Mutating a minibinder against the RNA-binding protein KhpA

The surface covered by our binder was a largely helical patch of KhpA, an RNA-binding protein from Acidobacteriota. Leucines, isoleucines and alanines lay there alongside serines, threonines and a few charged side chains.

The target sequence was: MSNLIAEIARSLVDIPDQVQVEAIPDGDATLLRLKVAPSDVGKVIGKQGRTARSLRTILSAAAMKTRSRFTLDIYEEDRGARN

The starting minibinder, 64 residues long, was: SLEMEIKKKLAQQFIDAMKVIKAASAGNPNYKKVMKRFFRVLENAFPETELTEEQKETLKKLMQ

In silico complex, binder last:
């Protein structure tokens, strides 16, 4: 799943070299943390969140097959920048 | 059955998501590789027997 999300993100952004996806175990689920360049965050989210919602829909379909749970977290600099 | 109707709705949501991503990645040379990977995910989650004829036609156009 992380490779799929990374591939999609690289197709959406201006700086594909800064695309990173981390797979973090979270109990029975896996948290997929997508990191992109700060200037590309809006491109991954899309107008009114349409692109981010589309990414989450794709994860839900993949989860049906593997009976796995995935949560997509798009990195927000606000967490780091405020400190 | 109710289960089949739910799967058809989920398949439509996936197809709509593919349309959004294709439009958002227009002009990027990797979009065909991305669409191909989407199609593989969809085939694994929604066998052709669970898709409507309109959904199959839409996928054919998206994969061009």
């Amino acid at each position: 799943m992380s490779n799929l999300i990374a591939e999609i993100a690289r197709s959406l952004v201006d700086i594909p070299d800064q695309v990173q996806v981390e797979a973090i175990p979270d109990g029975d689920a896996t948290l997929l943390r997508l990191k992109v360049a700060p200037s590309d965050v809006g491109k991954v989210i899309g107008k009114q969140g349409r692109t981010a919602r589309s990414l989450r829909t794709i994860l839900s379909a993949a989860a049906m097959k593997t009976r796995s749970r995935f949560t997509l977290d798009i990195y927000e600099e606000d967490r780091g920048a405020r400190n | 059955s109710l289960e089949m109707e739910i799967k058809k709705k989920l398949a439509q949501q996936f197809i709509d998501a593919m349309k959004v991503i294709k439009a958002a990645s227009a002009g990027n040379p990797n979009y065909k590789k991305v669409m191909k990977r989407f199609f593989r995910v969809l085939e694994n989650a929604f066998p052709e027997t669970e898709l409507t004829e309109e959904q199959k036609e839409t996928l054919k156009k998206l994969m061009q």

It met the target mainly through two helices, and each mutant was built on the running best, initially this starting design. All structures and binding outcomes here were computed, and none was checked by experiment.

1. The first mutant combined S25N and V41D. Binder Ser25, in the first helix, had touched target Ser11, and Val41, in the second, target Ala62. Due to these mutations, the predicted interaction was undermined. No reliable bound arrangement emerged. A carboxylate on a nonpolar surface was a plausible cost, though neither mutation was tested alone.

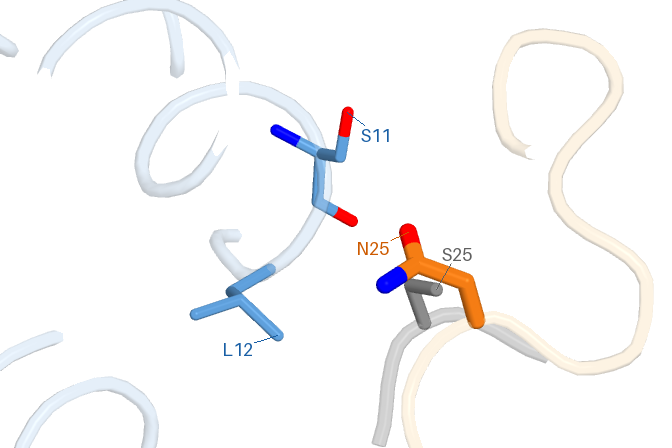
S25N is shown with target Ser11 and Leu12, with the old side chain gray, the new one orange and target residues blue. Only one of the repeated predictions is pictured each time, with dashes for its possible hydrogen bonds; the text counts only contacts that most of the models share.

2. Next came V20E and A24Y, in the first helix. Val20 had rested on target Arg50 and Ser54, while Ala24 had grazed target Leu12 and Thr51. For this mutant, modelled association was disfavored relative to the running best. Its placement was uncertain, so added charge and added bulk both remained suspects.

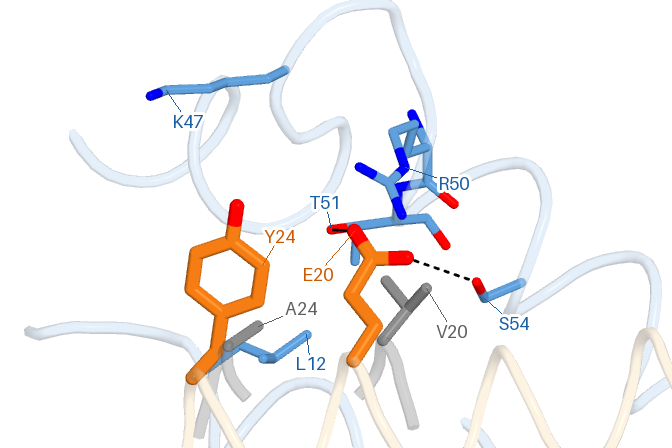
V20E and A24Y appear with target Leu12, Lys47, Arg50, Thr51 and Ser54.

3. A24S and A45I replaced two alanines that had skimmed the target, the former at Leu12 and Thr51, the latter at Ala61. Put simply, the binder was predicted to stick much as before. Ser24 stayed marginal and Ile45 settled on target Ala61 and Ala62, but losses elsewhere, including binder Lys33's salt bridge to target Glu7, may have offset that.

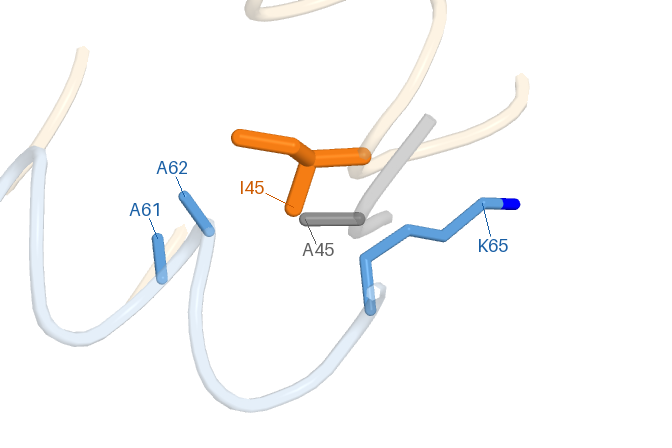
A45I appears with target Ala61, Ala62 and Lys65.

4. The next changes were F14D and N28T. Binder Phe14 had lain against target Ile58 and Ala61, and loop residue Asn28 had hydrogen-bonded to target Ser11's backbone. The computed verdict was destabilizing for binding. With no dependable complex, the cause was unclear: perhaps charge against a hydrophobic patch, perhaps a lost hydrogen bond.

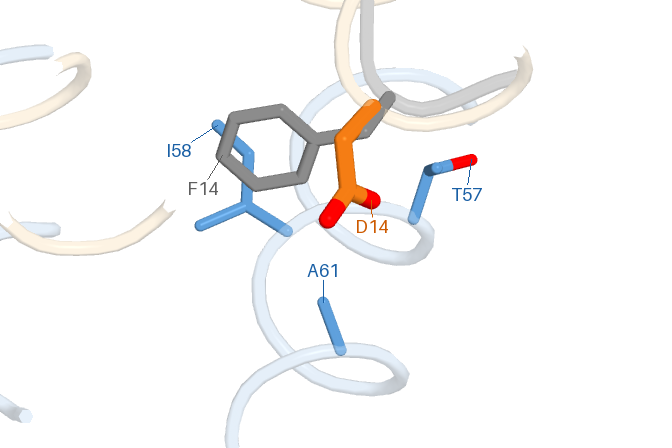
F14D appears with target Thr57, Ile58 and Ala61.

5. A17V was evaluated alone. Ala17, in the first helix, had nestled among target Ser54, Thr57 and Ile58. This mutant was predicted to bind more weakly than the running best. It could not be placed confidently, suggesting that a space suited to a methyl group could not take a branched side chain.

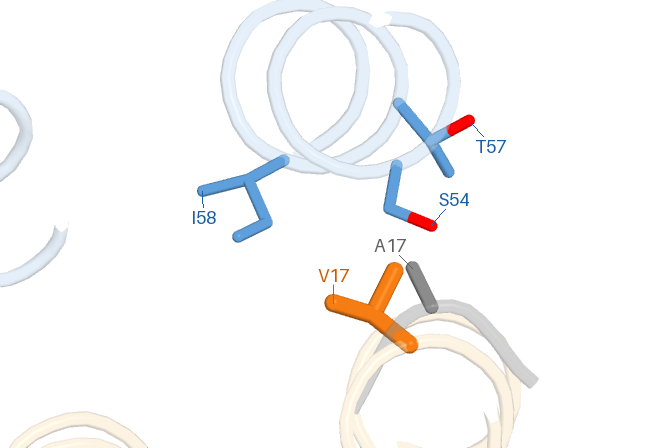
A17V appears with target Ser54, Thr57 and Ile58.

6. S25T added a methyl group to the binder serine touching target Ser11. The predicted interaction was essentially undisturbed. Thr25 kept that contact and also reached target Leu12, so there seemed to be room for the methyl but little reward.

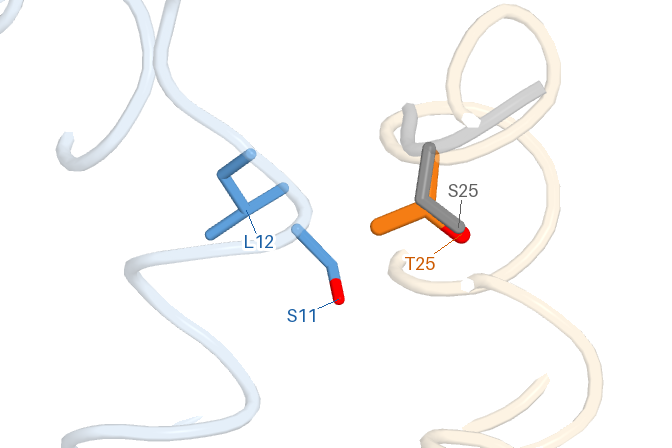
S25T appears with target Ser11 and Leu12.

7. V20N put an amide where binder Val20 had met target Arg50 and Ser54. For this mutant, computed association was on par with the running best. Asn20 still leaned on target Arg50 and hydrogen-bonded to Ser54, suggesting that this polar spot accepted either kind of contact.

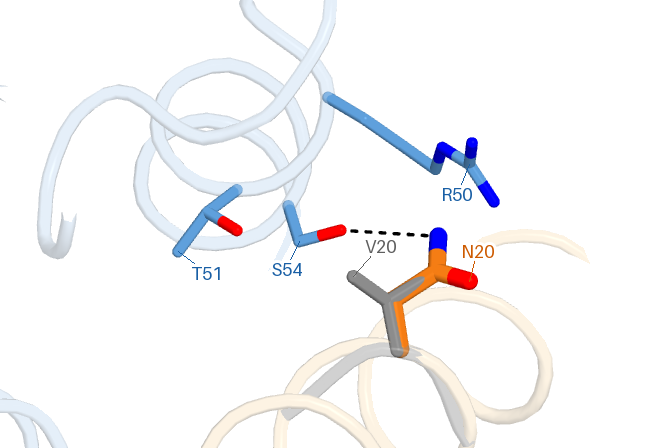
V20N appears with target Arg50, Thr51 and Ser54.

8. N30R changed a second-helix asparagine that had made no lasting target contact. Put simply, it made the modelled binder stick more tightly, and it was carried forward. Arg30 reached target Arg10, Ser11 and Pro16. Its length probably covered enough new surface to outweigh losing binder Lys33's salt bridge and Asn44's contact with target Lys65.

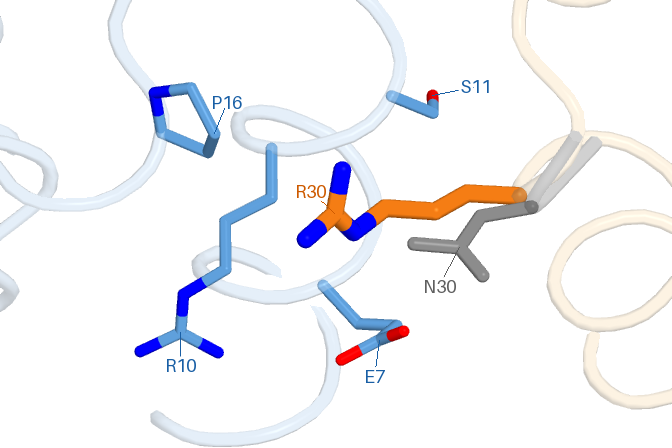
N30R appears with target Glu7, Arg10, Ser11 and Pro16.

9. A17F came with V41N. Binder Ala17 had sat against target Ser54, Thr57 and Ile58, and Val41 against target Ala62. The prediction was strongly destabilizing for binding, with no trustworthy pose. Crowding at position 17 would fit the earlier valine result, although a polar residue at 41 may have contributed.

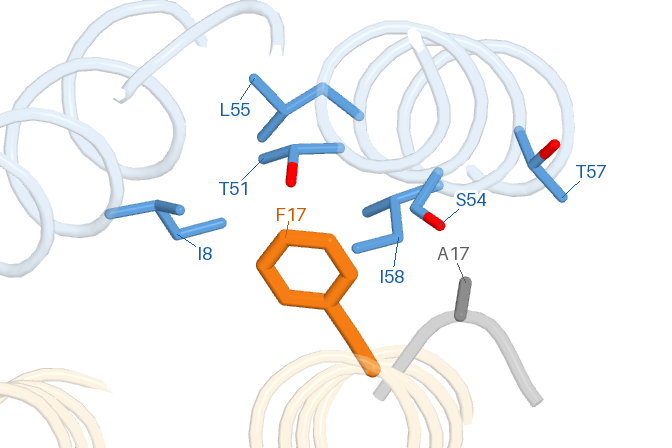
A17F appears with target Ile8, Thr51, Ser54, Leu55, Thr57 and Ile58.

10. R30V and R37N were evaluated together. Binder Arg30 had spanned target Arg10, Ser11 and Pro16, and Arg37 had pressed on target Leu4. Predicted binding was weaker than for the running best. Val30 retained only target Ser11, and Asn37 merely brushed target Leu4 and Glu7, so both apparently lacked reach.

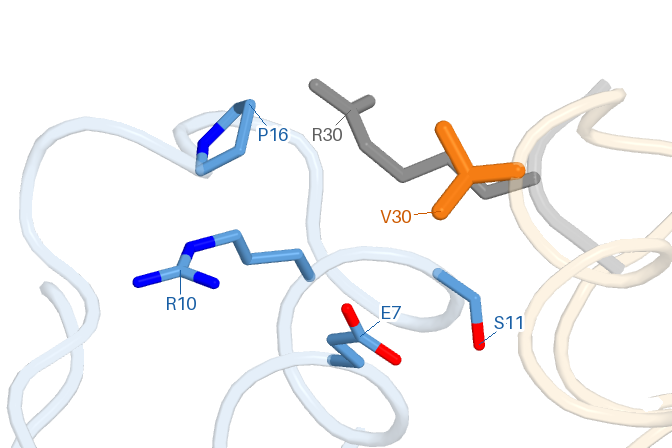
R30V appears with target Glu7, Arg10, Ser11 and Pro16.

11. A45M lengthened a second-helix residue that had lightly touched target Ala61, Met64 and Lys65. Due to this mutation, the modelled interaction was undermined. Met45 contacted target Ala62 and Lys65, with a backbone hydrogen bond to the latter, but binder Ala17 and Ile21 lost contacts. Since isoleucine had been tolerated, the longer methionine may have nudged the binder out of position.

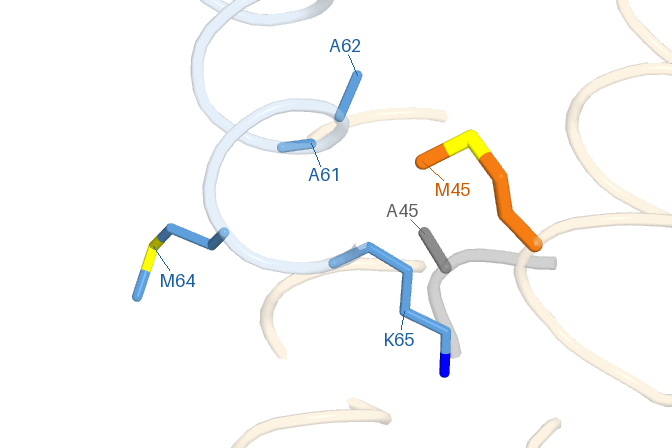
A45M appears with target Ala61, Ala62, Met64 and Lys65.

12. L10Q was paired with F38L. Binder Leu10 had by now only grazed target Met64, while Phe38, in the second helix, had rested on target Ile8 and Ile58. For this mutant, predicted association was greatly favored over the running best, and both mutations were kept. The new residues had the same partners, but binder Ile21 shifted from target Ser54 and Leu55 to Ile58, and binder Arg37 gained a hydrogen bond to target Asn3 and a salt bridge to Glu7. The smaller leucine may have let the helices seat better, though its share was not isolated.

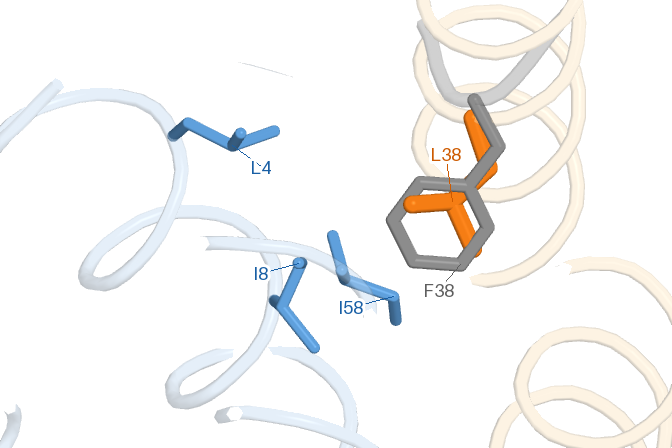
F38L appears with target Leu4, Ile8 and Ile58.

13. Then came I21Y and R37H. Binder Ile21 had fitted against target Ile8 and Ile58, and Arg37 had engaged target Asn3, Leu4 and Glu7. Put simply, this binder was expected to stick far less tightly. Tyr21 traded target Ile58 for Leu12 and a hydrogen bond to Ser11, while His37 kept only target Leu4. Central crowding and the lost salt bridge were both plausible causes.

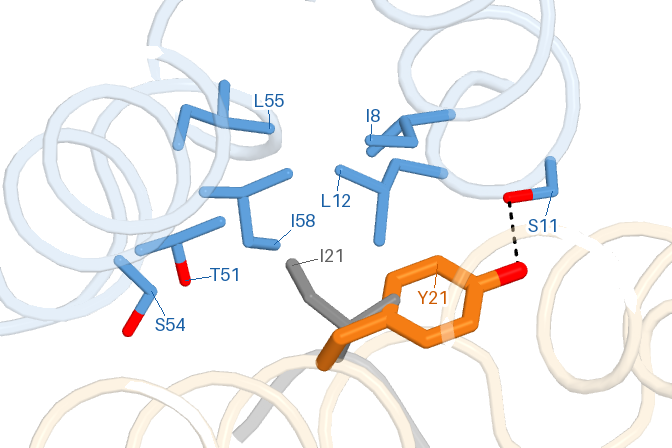
I21Y appears with target Ile8, Ser11, Leu12, Thr51, Ser54, Leu55 and Ile58.

14. The next change, F39L, involved a second-helix residue with no persistent target contact. The computed verdict was neutral for binding. Leu39 likewise stayed off the target, which probably explained the indifference.

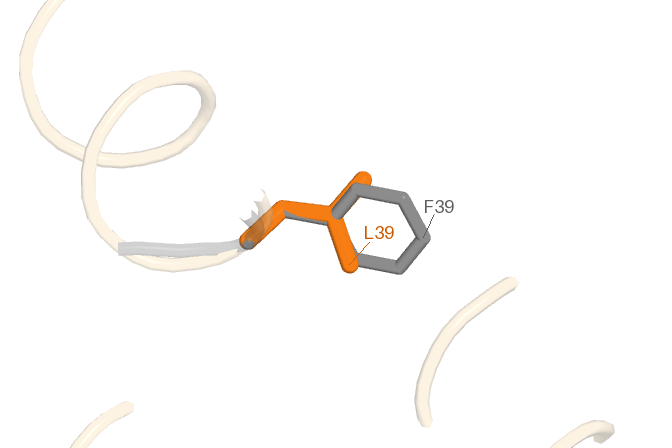
F39L appears with no target residue close enough to draw.

15. Y31S and T49V were evaluated next. Neither Tyr31, in the binder's second helix, nor Thr49, in a loop, had steadily touched the target. This mutant was predicted to bind more strongly and became the running best. Ser31 just brushed target Ser11, and Val49 stayed clear. Binder Ile21 moved from target Ile58 back to Ser54 and Leu55, while binder Arg30 neared the like charge of target Arg10. These contacts did not explain the gain.

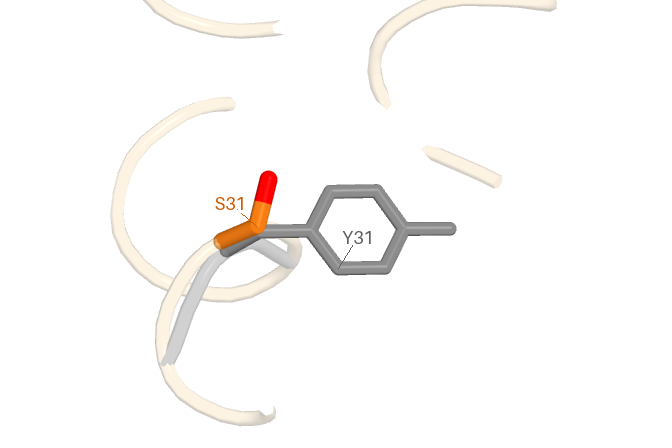
Y31S appears with no target residue close enough to draw.

16. F46Y added a hydroxyl to a binder loop residue lying on target Ala61 and Met64. The modelled interaction was largely undisturbed. Tyr46 kept both contacts, presumably because the ring did the work.

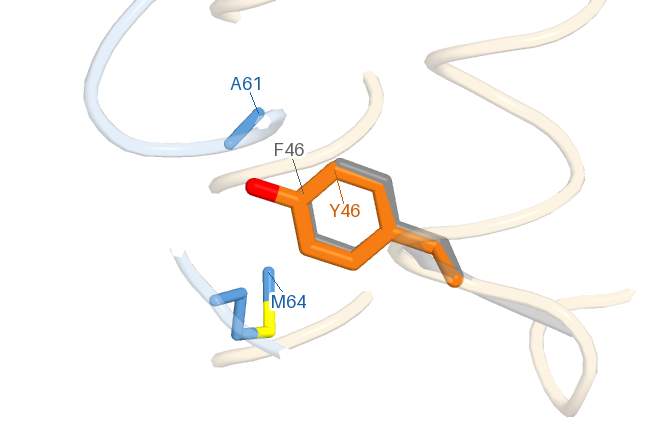
F46Y appears with target Ala61 and Met64.

17. S25E came with R30P. Binder Ser25 had touched target Ser11, and Arg30 target Arg10, Ser11 and Pro16. For this mutant, computed association was heavily disfavored relative to the running best. No convincing complex emerged. Proline may have distorted the second helix while removing arginine's reach, and glutamate may have been too large.

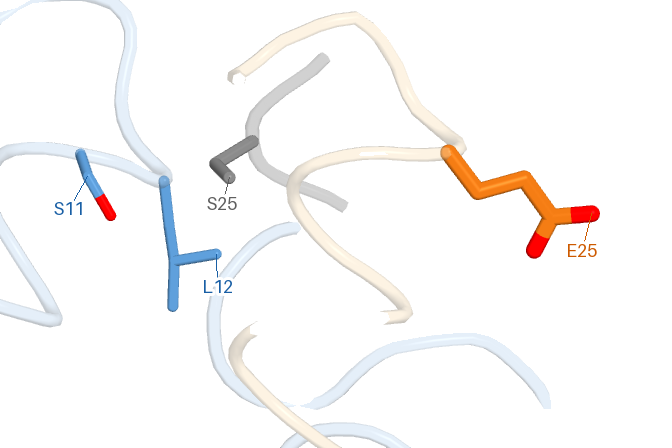
S25E, laid onto the earlier design's pose, appears with target Ser11 and Leu12.

18. F14V shrank the binder side chain covering target Ile58 and Ala61. Put simply, the binder was predicted to stick about as before. Val14 only skimmed target Thr57, Ile58 and Ala61, while binder Val41 picked up Ala61. The ring thus seemed dispensable here, hinting that the earlier F14D mutant had suffered from its charge or from N28T.

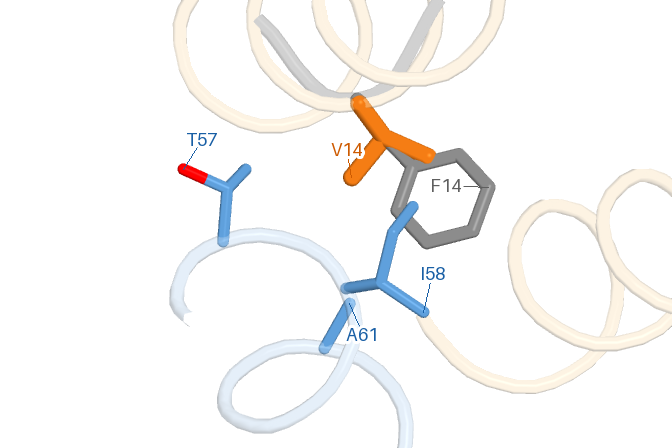
F14V appears with target Thr57, Ile58 and Ala61.

The overall best was mutant 15, carrying L10Q, N30R, Y31S, F38L and T49V. It had a confidently modelled interface and was predicted to bind far better than the start.

Its sequence was: SLEMEIKKKQAQQFIDAMKVIKAASAGNPRSKKVMKRLFRVLENAFPEVELTEEQKETLKKLMQ

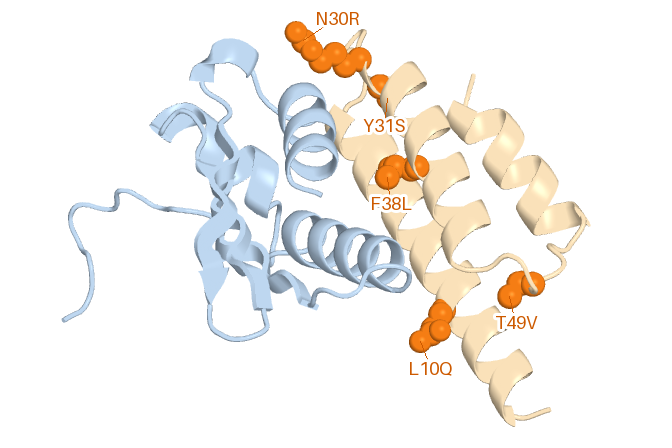
The final complex shows the target in pale blue and the binder in pale orange, with side chains that differ from the start as orange spheres.

So what did this target want? The predictions favored a compact hydrophobic center, with binder Ala17, Ile21 and Leu38 over target Ile8 and Ile58, and binder Phe14, Val41, Ala45 and Phe46 extending it across target Ala61, Ala62 and Met64. Around that, they favored long arginines, Arg30 reaching target Arg10, Ser11 and Pro16, and Arg37 pairing with target Asn3 and Glu7. Binder Asn28 supplied a hydrogen bond to the target backbone. Gln10, Ser31 and Val49 came in favorable pairs but made little or no contact.

The predictions tolerated valine at binder position 14, asparagine at 20, threonine at 25, leucine at 39 and tyrosine at 46. They argued against enlarging Ala17 or placing methionine at 45. Less certainly, because the mutations were paired, they also disfavored acidic residues at 14, 20, 25 and 41, tyrosine at 21 or 24, and shortening either arginine.